Engineer: A phenylalanine on a loop stands out in this site, with a lysine nearby and helices alongside. The target is a leucine-rich repeat domain-containing protein from Aspergillus, possibly just one domain of it.

The target sequence is: MGAFDPIGMTKWIKMCPKLEHFHVVLDYSPDLHRGHFDTKAFRLSLLQVKETLKSLRLGFMRTASDKFEFQSAAMVQYDLYDLLGSLKEFSVLQQLSIPHASFTRLKINNSGSFAGVLPRSLEVLEITGVVVGCSTYIVSDLEDLVRYRNHFVPQLRRIVLKIGPMVAQILCAAILRFACEGAGVMFDIQGPDF

The starting minibinder, 84 residues long, is: SALEKKVEEKKESFPADLKEFKEKLKKAKSPKEQPDIYIDVILNDYEEIKKVTDNPREIFEAQKELAHKQKPALYKAYFEFLKQ

A model of the two together, with the target as the first chain:
Amino acid sequence: MGAFDPIGMTKWIKMCPKLEHFHVVLDYSPDLHRGHFDTKAFRLSLLQVKETLKSLRLGFMRTASDKFEFQSAAMVQYDLYDLLGSLKEFSVLQQLSIPHASFTRLKINNSGSFAGVLPRSLEVLEITGVVVGCSTYIVSDLEDLVRYRNHFVPQLRRIVLKIGPMVAQILCAAILRFACEGAGVMFDIQGPDF
Amino acid sequence: SALEKKVEEKKESFPADLKEFKEKLKKAKSPKEQPDIYIDVILNDYEEIKKVTDNPREIFEAQKELAHKQKPALYKAYFEFLKQ
Repeated sequence: MGAFDPIGMTKWIKMCPKLEHFHVVLDYSPDLHRGHFDTKAFRLSLLQVKETLKSLRLGFMRTASDKFEFQSAAMVQYDLYDLLGSLKEFSVLQQLSIPHASFTRLKINNSGSFAGVLPRSLEVLEITGVVVGCSTYIVSDLEDLVRYRNHFVPQLRRIVLKIGPMVAQILCAAILRFACEGAGVMFDIQGPDF
Repeated sequence: SALEKKVEEKKESFPADLKEFKEKLKKAKSPKEQPDIYIDVILNDYEEIKKVTDNPREIFEAQKELAHKQKPALYKAYFEFLKQ
């Protein structure tokens, strides 16, 4: 269970110097885990495998519903800009799955250019945890990413949105389908992970 | 156009809509009701826009314009309420 302990996670990653696939689901509660998750240590641990990591999936157990835009302080903390930082150092990263809030934080923390913090090797981007009040933001962000694909992420071939029924009801998916088709990027809408 | 008129109507009514939103937050019996109150604002705007257009680009641009105008004030009201 070292994956949920920063010290144990660092030791675990050091024991796997050729780590290619890393999937972590964080169960964070601010009333139980205050100061528990050191985002700086998490990023430093991932950097140890920056030259071998092909797939990164990051999730949060407490968000599965598009009703909870104003979630607990735990979700706000995981949305903090220090969690991932720039991913450009991950030279072989091909698959990335992150919550929308983390996607937004990457953009803010790096002078508002989301495409500029992604690795050139990226092939598949999956966004989870989209909430109703942010549906227009995700459409704008992904349309911009696709518009600048050839310059920043020339290998990008697939975008996946995992959304709940309320987001699906109001999401202007046709805009993203049209933009992705024009750029030769596959666009998939799927239900949320449960 | 009918869409431009609808968007301007929503902008003009927003001060009153914000006041109503704050009153609904005060009357909510449980924390579970509060996300529904916010979600209803967003869904109502979407449904009203859909009454005047079925063009996806027009729907998106209208939603985006209203969201940029309204969302900061809605978030501020909601977070101020939570601090009580």

Analyst: Every structure and outcome here is computed rather than measured. That phenylalanine is the target's Phe70, and the binder meets the site with its second and third helices. Each trial is compared with the baseline, the best design so far.

Engineer: Assume Q34E is introduced in helix 2, where the binder's Gln34 has no lasting contact with the target. Is binding predicted to drop?

Analyst: No, it's predicted to stay level, so the baseline stands. The binder shifts its position, but Glu34 finds no regular partner either, which may be why the added charge matters little.

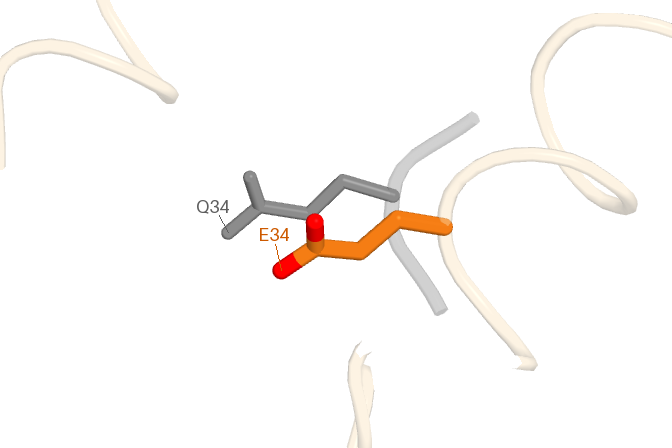
Q34E, with the old side chain gray and the new one orange; target residues, blue in other close-ups, are too distant to appear. Each close-up shows one of several predicted models, with close polar atoms joined by dashes; the text follows the consensus of the predictions, so the two can differ.

Engineer: The binder's Ile42 rests against target Val132, while its Ile59 grazes target Cys172. Does I42V+I59Q sacrifice binding strength?

Analyst: No, predicted strength is preserved, and the baseline is unchanged. Val42 meets target Ile170 instead, Gln59 makes no consistent contact, and binder Leu43 gains target Gln169 and Ile170. Binder Lys71 loses some contacts, so gains and losses may cancel.

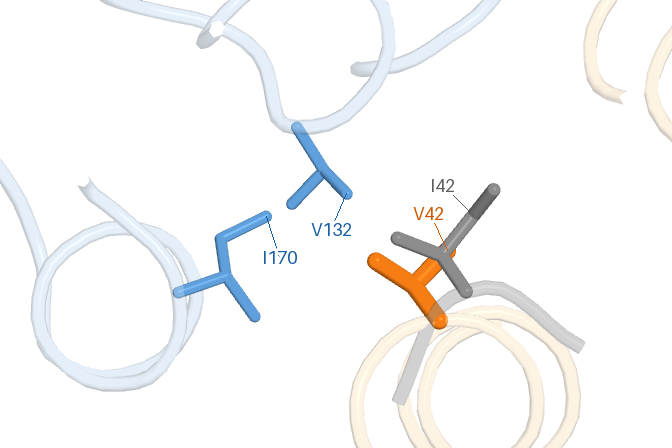
I42V beside target Val132 and Ile170.

Engineer: The binder's Tyr46 lies against target Gln169 and Ile170, hydrogen bonding to the Gln169 backbone. Does Y46L make this a weaker binder?

Analyst: Not weaker; it's predicted to be stronger, and Y46L enters the baseline. Leu46 only brushes those residues and gives up the hydrogen bond, but binder Leu43 now covers them, and binder Gln63 meets target Thr136. The smaller side chain may let its neighbours settle closer.

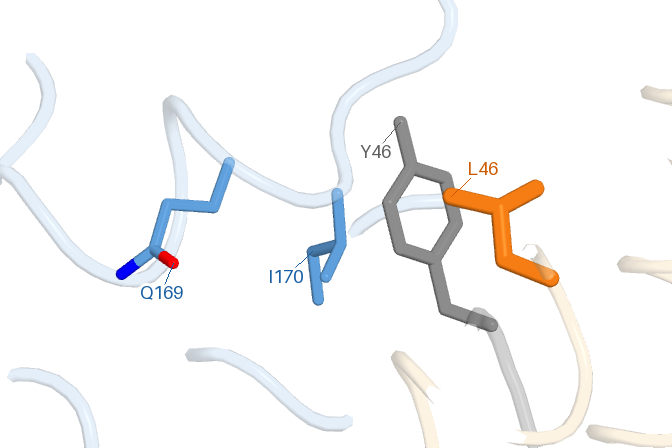
Y46L beside target Gln169 and Ile170.

Engineer: In helix 3, the binder's Gln63 touches target Thr136 and hydrogen bonds to the backbone of target Ile170. Is Q63W likely to hurt the interaction?

Analyst: Yes, it's predicted to hurt badly, so Gln63 stays. The variant can't be placed reliably on the target, leaving no new contacts to read. Tryptophan may be too bulky, and poorly shaped to replace the amide's hydrogen bond.

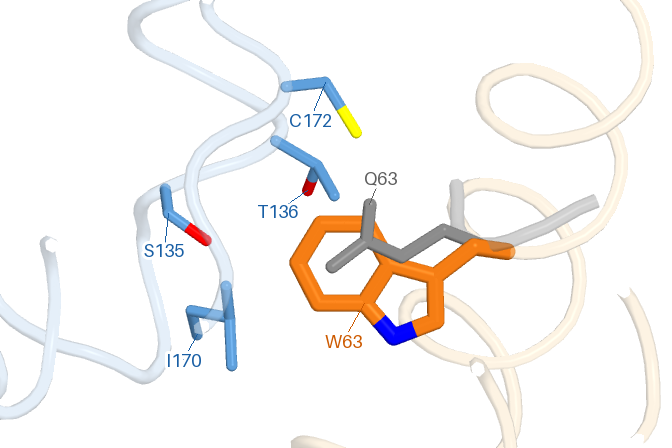
Q63W among target Ser135, Thr136, Ile170 and Cys172.

Engineer: Does Q63F, replacing that same hydrogen-bonded glutamine with a smaller aromatic than tryptophan, tend to improve or spoil binding?

Analyst: It spoils predicted binding severely, again without a dependable bound structure, and is dropped. Phenylalanine's side chain can't donate that hydrogen bond, so polarity may matter here as well as size.

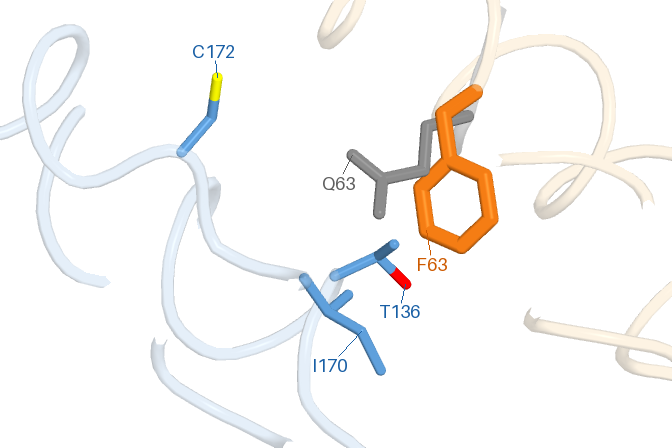
Q63F among target Thr136, Ile170 and Cys172.

Engineer: The binder's Pro35, in helix 2, sits against target Phe70 and Met166. Does P35L weaken or strengthen binding?

Analyst: It greatly weakens predicted binding, and the baseline holds. No trustworthy complex emerges. Leucine would seem to suit those nonpolar neighbours, so the contacts don't explain this result.

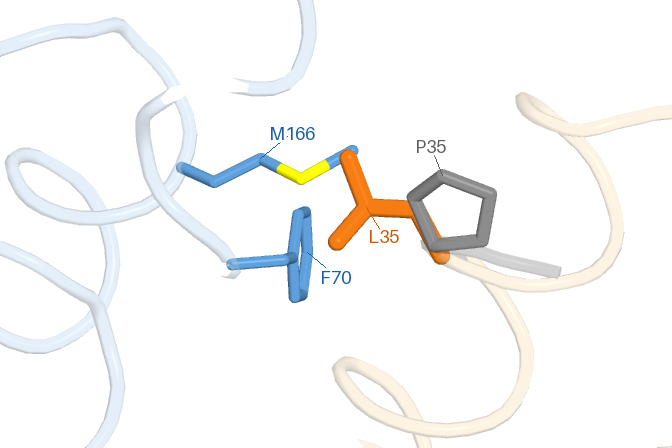
P35L overlaid on the baseline pose, with target Phe70 and Met166.

Engineer: The binder's Arg57 forms a salt bridge with target Glu143, touches Ile175 and lies near the like-charged Arg147. Its Phe79 contacts target Phe70, Gln71 and Ser72. Assume R57L+F79A is introduced. Is binding predicted to drop?

Analyst: Yes, it's predicted to drop steeply, with no clear placement, and neither mutation is kept. Losing the salt bridge or the aromatic surface could each be costly, but this pair doesn't separate them.

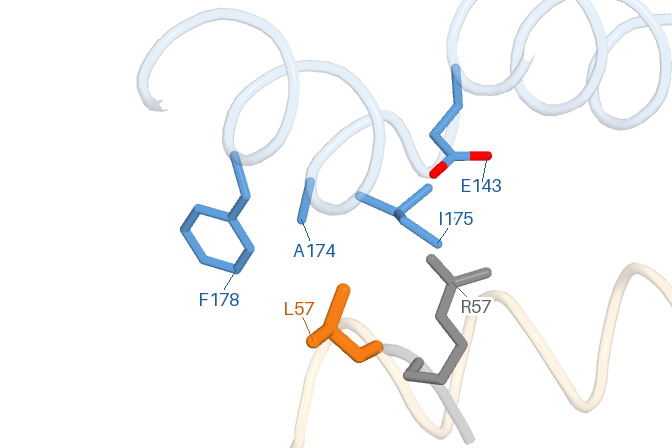
R57L near target Glu143, Ala174, Ile175 and Phe178.

Engineer: The binder's Pro31 has no regular target partner, and its Lys64 leans on target Thr136. Does P31K+K64G sacrifice binding strength?

Analyst: Yes, much of the predicted strength is sacrificed, so the baseline stays. The bound arrangement becomes uncertain. Glycine removes the side chain and may loosen helix 3, though P31K could contribute too.

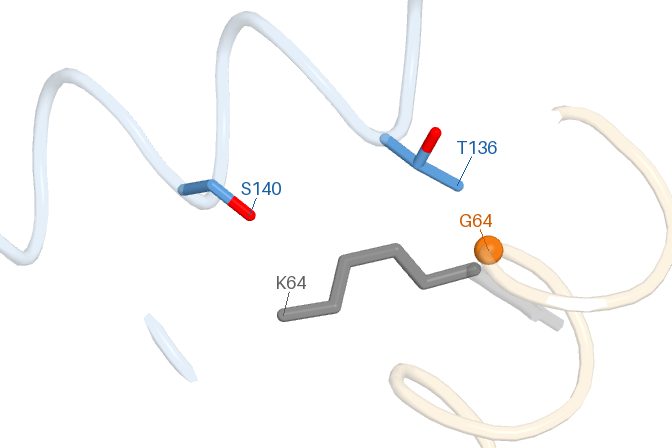
K64G overlaid on the baseline pose, with target Thr136 and Ser140.

Engineer: The binder's Phe60 nestles among target Thr136, Val139, Cys172 and Ile175. I wonder whether F60A makes this a weaker binder.

Analyst: Yes, a far weaker one in the prediction, with no credible docking, so Phe60 remains. Alanine's methyl group probably leaves empty the largely nonpolar space that the ring fills.

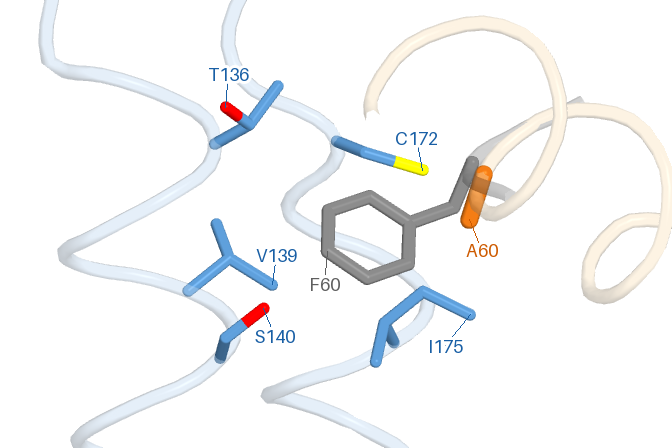
F60A overlaid on the baseline pose, with target Thr136, Val139, Ser140, Cys172 and Ile175.

Engineer: The binder's Leu43 covers target Gln169 and Ile170, and its Phe79 lies along the target loop from Phe70 to Ser72. Is L43G+F79L likely to hurt the interaction?

Analyst: No, it's predicted to stay about the same, and the pair isn't carried forward. The binder shifts, Gly43 only skims target Ile170, and Leu79 has no lasting contact. Neither original side chain seems essential in this setting.

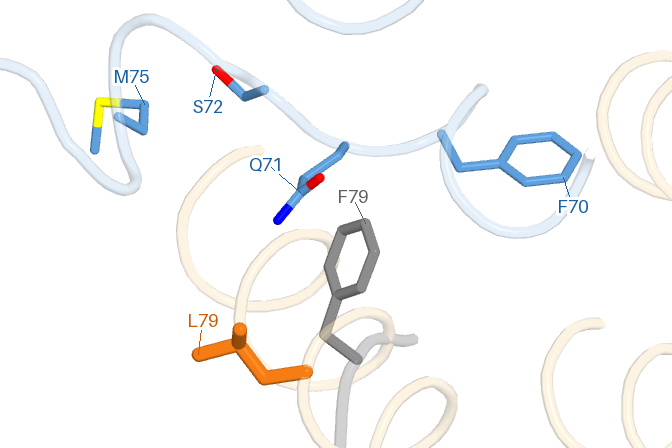
F79L with target Phe70, Gln71, Ser72 and Met75.

Engineer: The binder's Pro56 lightly touches target Cys172, Ala174 and Ile175, and its His68 just reaches target Tyr137. Does P56G+H68M tend to improve or spoil binding?

Analyst: It's expected to spoil it badly, and both are set aside. There is no reliable complex, and such faint contacts don't explain the loss. Trading rigid proline for flexible glycine might unsettle helix 3, but that mutation isn't isolated.

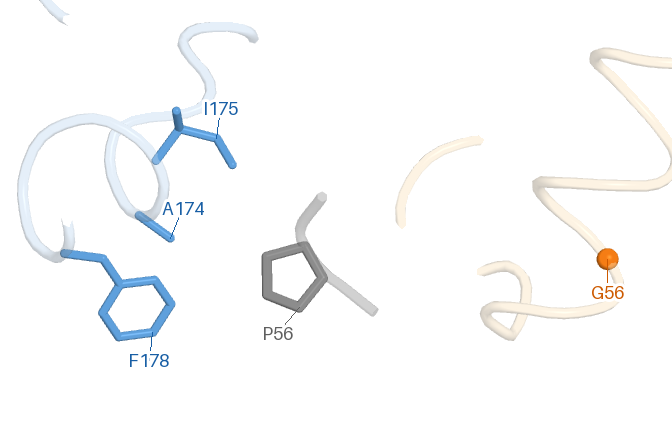
P56G overlaid on the baseline pose, with target Ala174, Ile175 and Phe178.

Engineer: The binder's Pro35 still meets target Phe70 and Met166, while its Lys71 now has no consistent partner. Does P35D+K71L weaken or strengthen binding?

Analyst: It strengthens predicted binding, and both join Y46L in the baseline. Asp35 forms a salt bridge with target Lys67 while staying against Phe70, and Leu71 rests on target Gly133. Charge pairing and nonpolar cover over a glycine are both plausible gains, so neither gets sole credit.

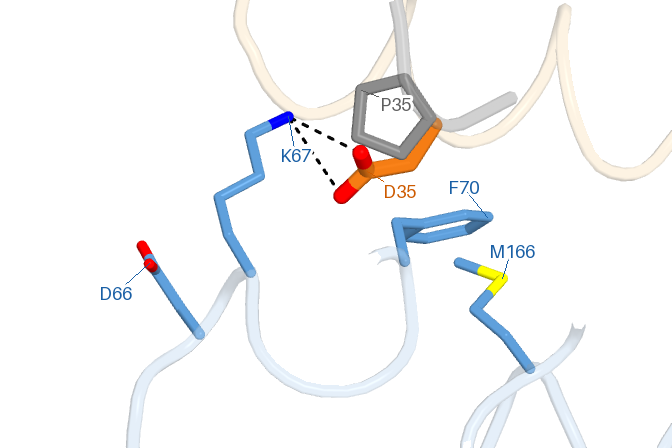
P35D with target Asp66, Lys67, Phe70 and Met166.

Engineer: Assume D35L is introduced, replacing the aspartate that meets target Lys67 and Phe70. Is binding predicted to drop?

Analyst: Yes, it's predicted to drop sharply, with no settled placement, so Asp35 stays. Leucine can't form the salt bridge. However, proline can't either and fares much better, which suggests leucine itself fits this position poorly.

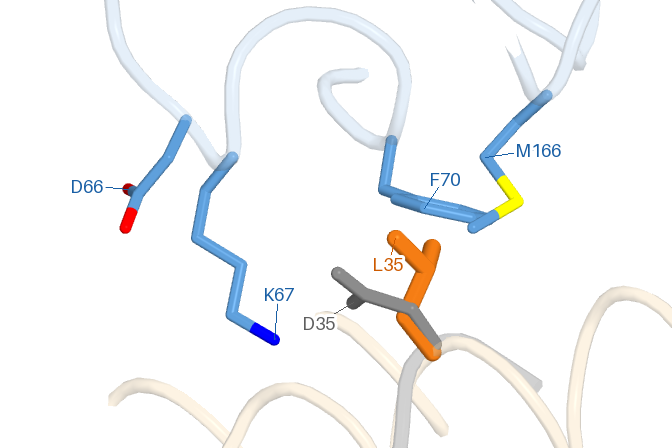
D35L overlaid on the baseline pose, with target Asp66, Lys67, Phe70 and Met166.

Engineer: The binder's Gln63 still holds target Thr136 and the Ile170 backbone, and its Tyr75 lies against target Gln71 and Ser72. Does Q63L+Y75Q sacrifice binding strength?

Analyst: Yes, predicted strength falls heavily, and the baseline stands. No dependable structure results. Leucine's inability to replace the hydrogen bond fits the other results at position 63, though losing the tyrosine ring may also matter.

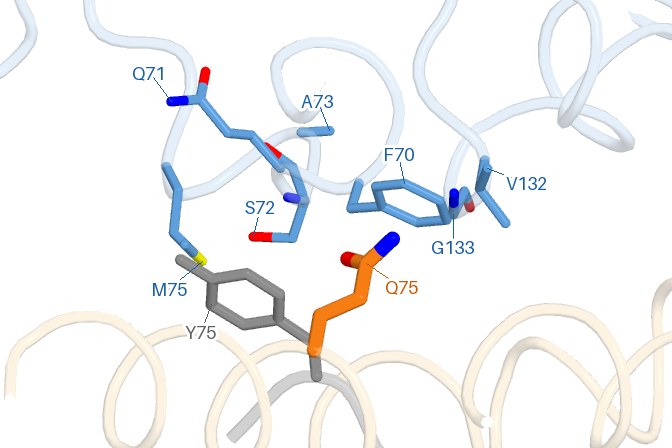
Y75Q with target residues including Phe70, Gln71, Ser72 and Met75.

Engineer: The binder's Ile39, in helix 2, contacts target Val132, Met166 and Ile170. Does I39F make this a weaker binder?

Analyst: Not weaker; stronger, in fact, according to the prediction, so I39F joins the baseline. Phe39 keeps those partners and also reaches target Phe70 and Gln169. The broader ring probably fills this mostly hydrophobic patch better. Elsewhere, binder Tyr75 trades target Gln71 for Met75, and binder Tyr78 loses a hydrogen bond to target Lys67.

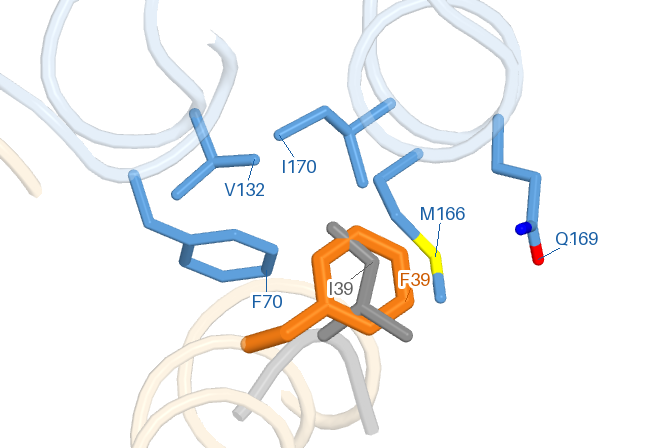
I39F among target Phe70, Val132, Met166, Gln169 and Ile170.

Engineer: The binder's Ala67 makes only glancing contact with target Thr136 and Tyr137. Is A67L likely to hurt the interaction?

Analyst: Yes, it's predicted to hurt, so alanine stays. Leu67 merely skims target Val132, Ser135 and Thr136, while binder Tyr38 and Ile42 both lose target Val132. The added bulk may nudge the surfaces apart.

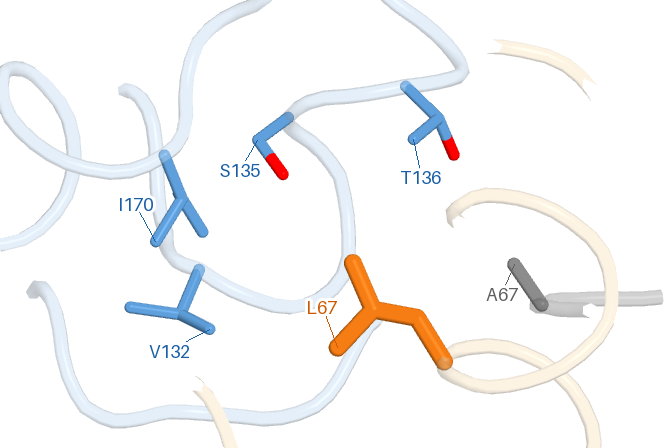
A67L near target Val132, Ser135, Thr136 and Ile170.

Engineer: Q63Y+Y78E replaces the binder's Gln63, against target Thr136 and Ile170, and its Tyr78, which now just brushes target Phe70. Does that tend to improve or spoil binding?

Analyst: It tends to spoil modelled binding, and neither is kept. Tyr63 still touches target Thr136 but lacks the hydrogen bond to Ile170, and Glu78 has no regular partner. That missing bond is again a plausible cause, although Y78E may share responsibility.

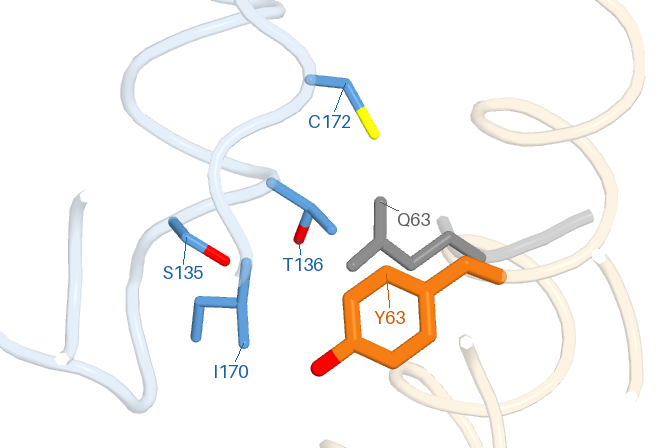
Q63Y among target Ser135, Thr136, Ile170 and Cys172.

Engineer: The binder's Phe39 spans target Phe70, Val132, Met166, Gln169 and Ile170, and its Arg57 pairs with target Glu143 and touches Ile175. Does F39G+R57E weaken or strengthen binding?

Analyst: It weakens predicted binding drastically, leaving no reliable complex, and the baseline holds. Glycine presumably uncovers the hydrophobic patch, while glutamate would face a like charge at target Glu143. Either could account for the loss.

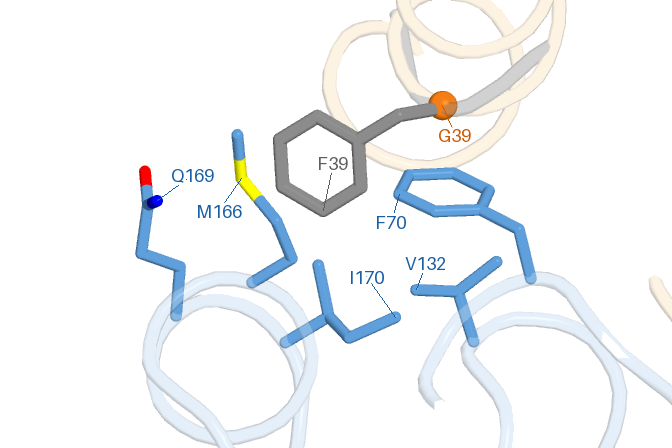
F39G overlaid on the baseline pose, with target Phe70, Val132, Met166, Gln169 and Ile170.

Engineer: Which design ranks best overall?

Analyst: The one carrying P35D+I39F+Y46L+K71L. It ranks far above the start, and its interface is predicted with confidence.

Its sequence is: SALEKKVEEKKESFPADLKEFKEKLKKAKSPKEQDDIYFDVILNDLEEIKKVTDNPREIFEAQKELAHKQLPALYKAYFEFLKQ

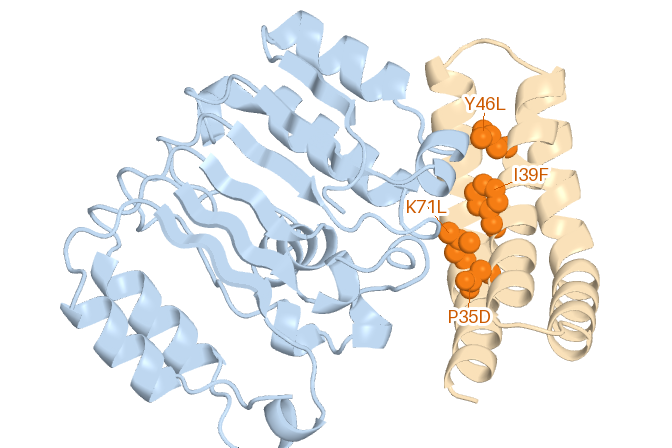
The whole final complex, with the target pale blue, the binder pale orange and the side chains that differ from the start as orange spheres.

Engineer: What does this target want from a binder?

Analyst: On binder helix 2, the predictions favor a hydrophobic face over target Phe70, Val132, Met166 and Ile170. Phenylalanine at 39 is its centre, supported by Tyr38, Ile42 and Leu43, with leucine preferred to tyrosine at 46. They also favor aspartate at 35, facing target Lys67, together with leucine at 71 on helix 3, over target Gly133.

Elsewhere on helix 3, they favor the large ring of Phe60 among target Thr136, Val139, Cys172 and Ile175, and the amide of Gln63 bonded to the target's Ile170 backbone. Keeping binder Arg57 opposite target Glu143 also looks prudent, though that evidence comes only from paired mutations.

The predictions disfavor leucine at binder positions 35 and 67, alanine at 60, and aromatic or nonpolar replacements at 63. Pairs that put glycine at 39, 56 or 64 also fare badly. There appears to be more freedom at 34, 42, 43 and 59, where the variants tried leave predicted binding about level.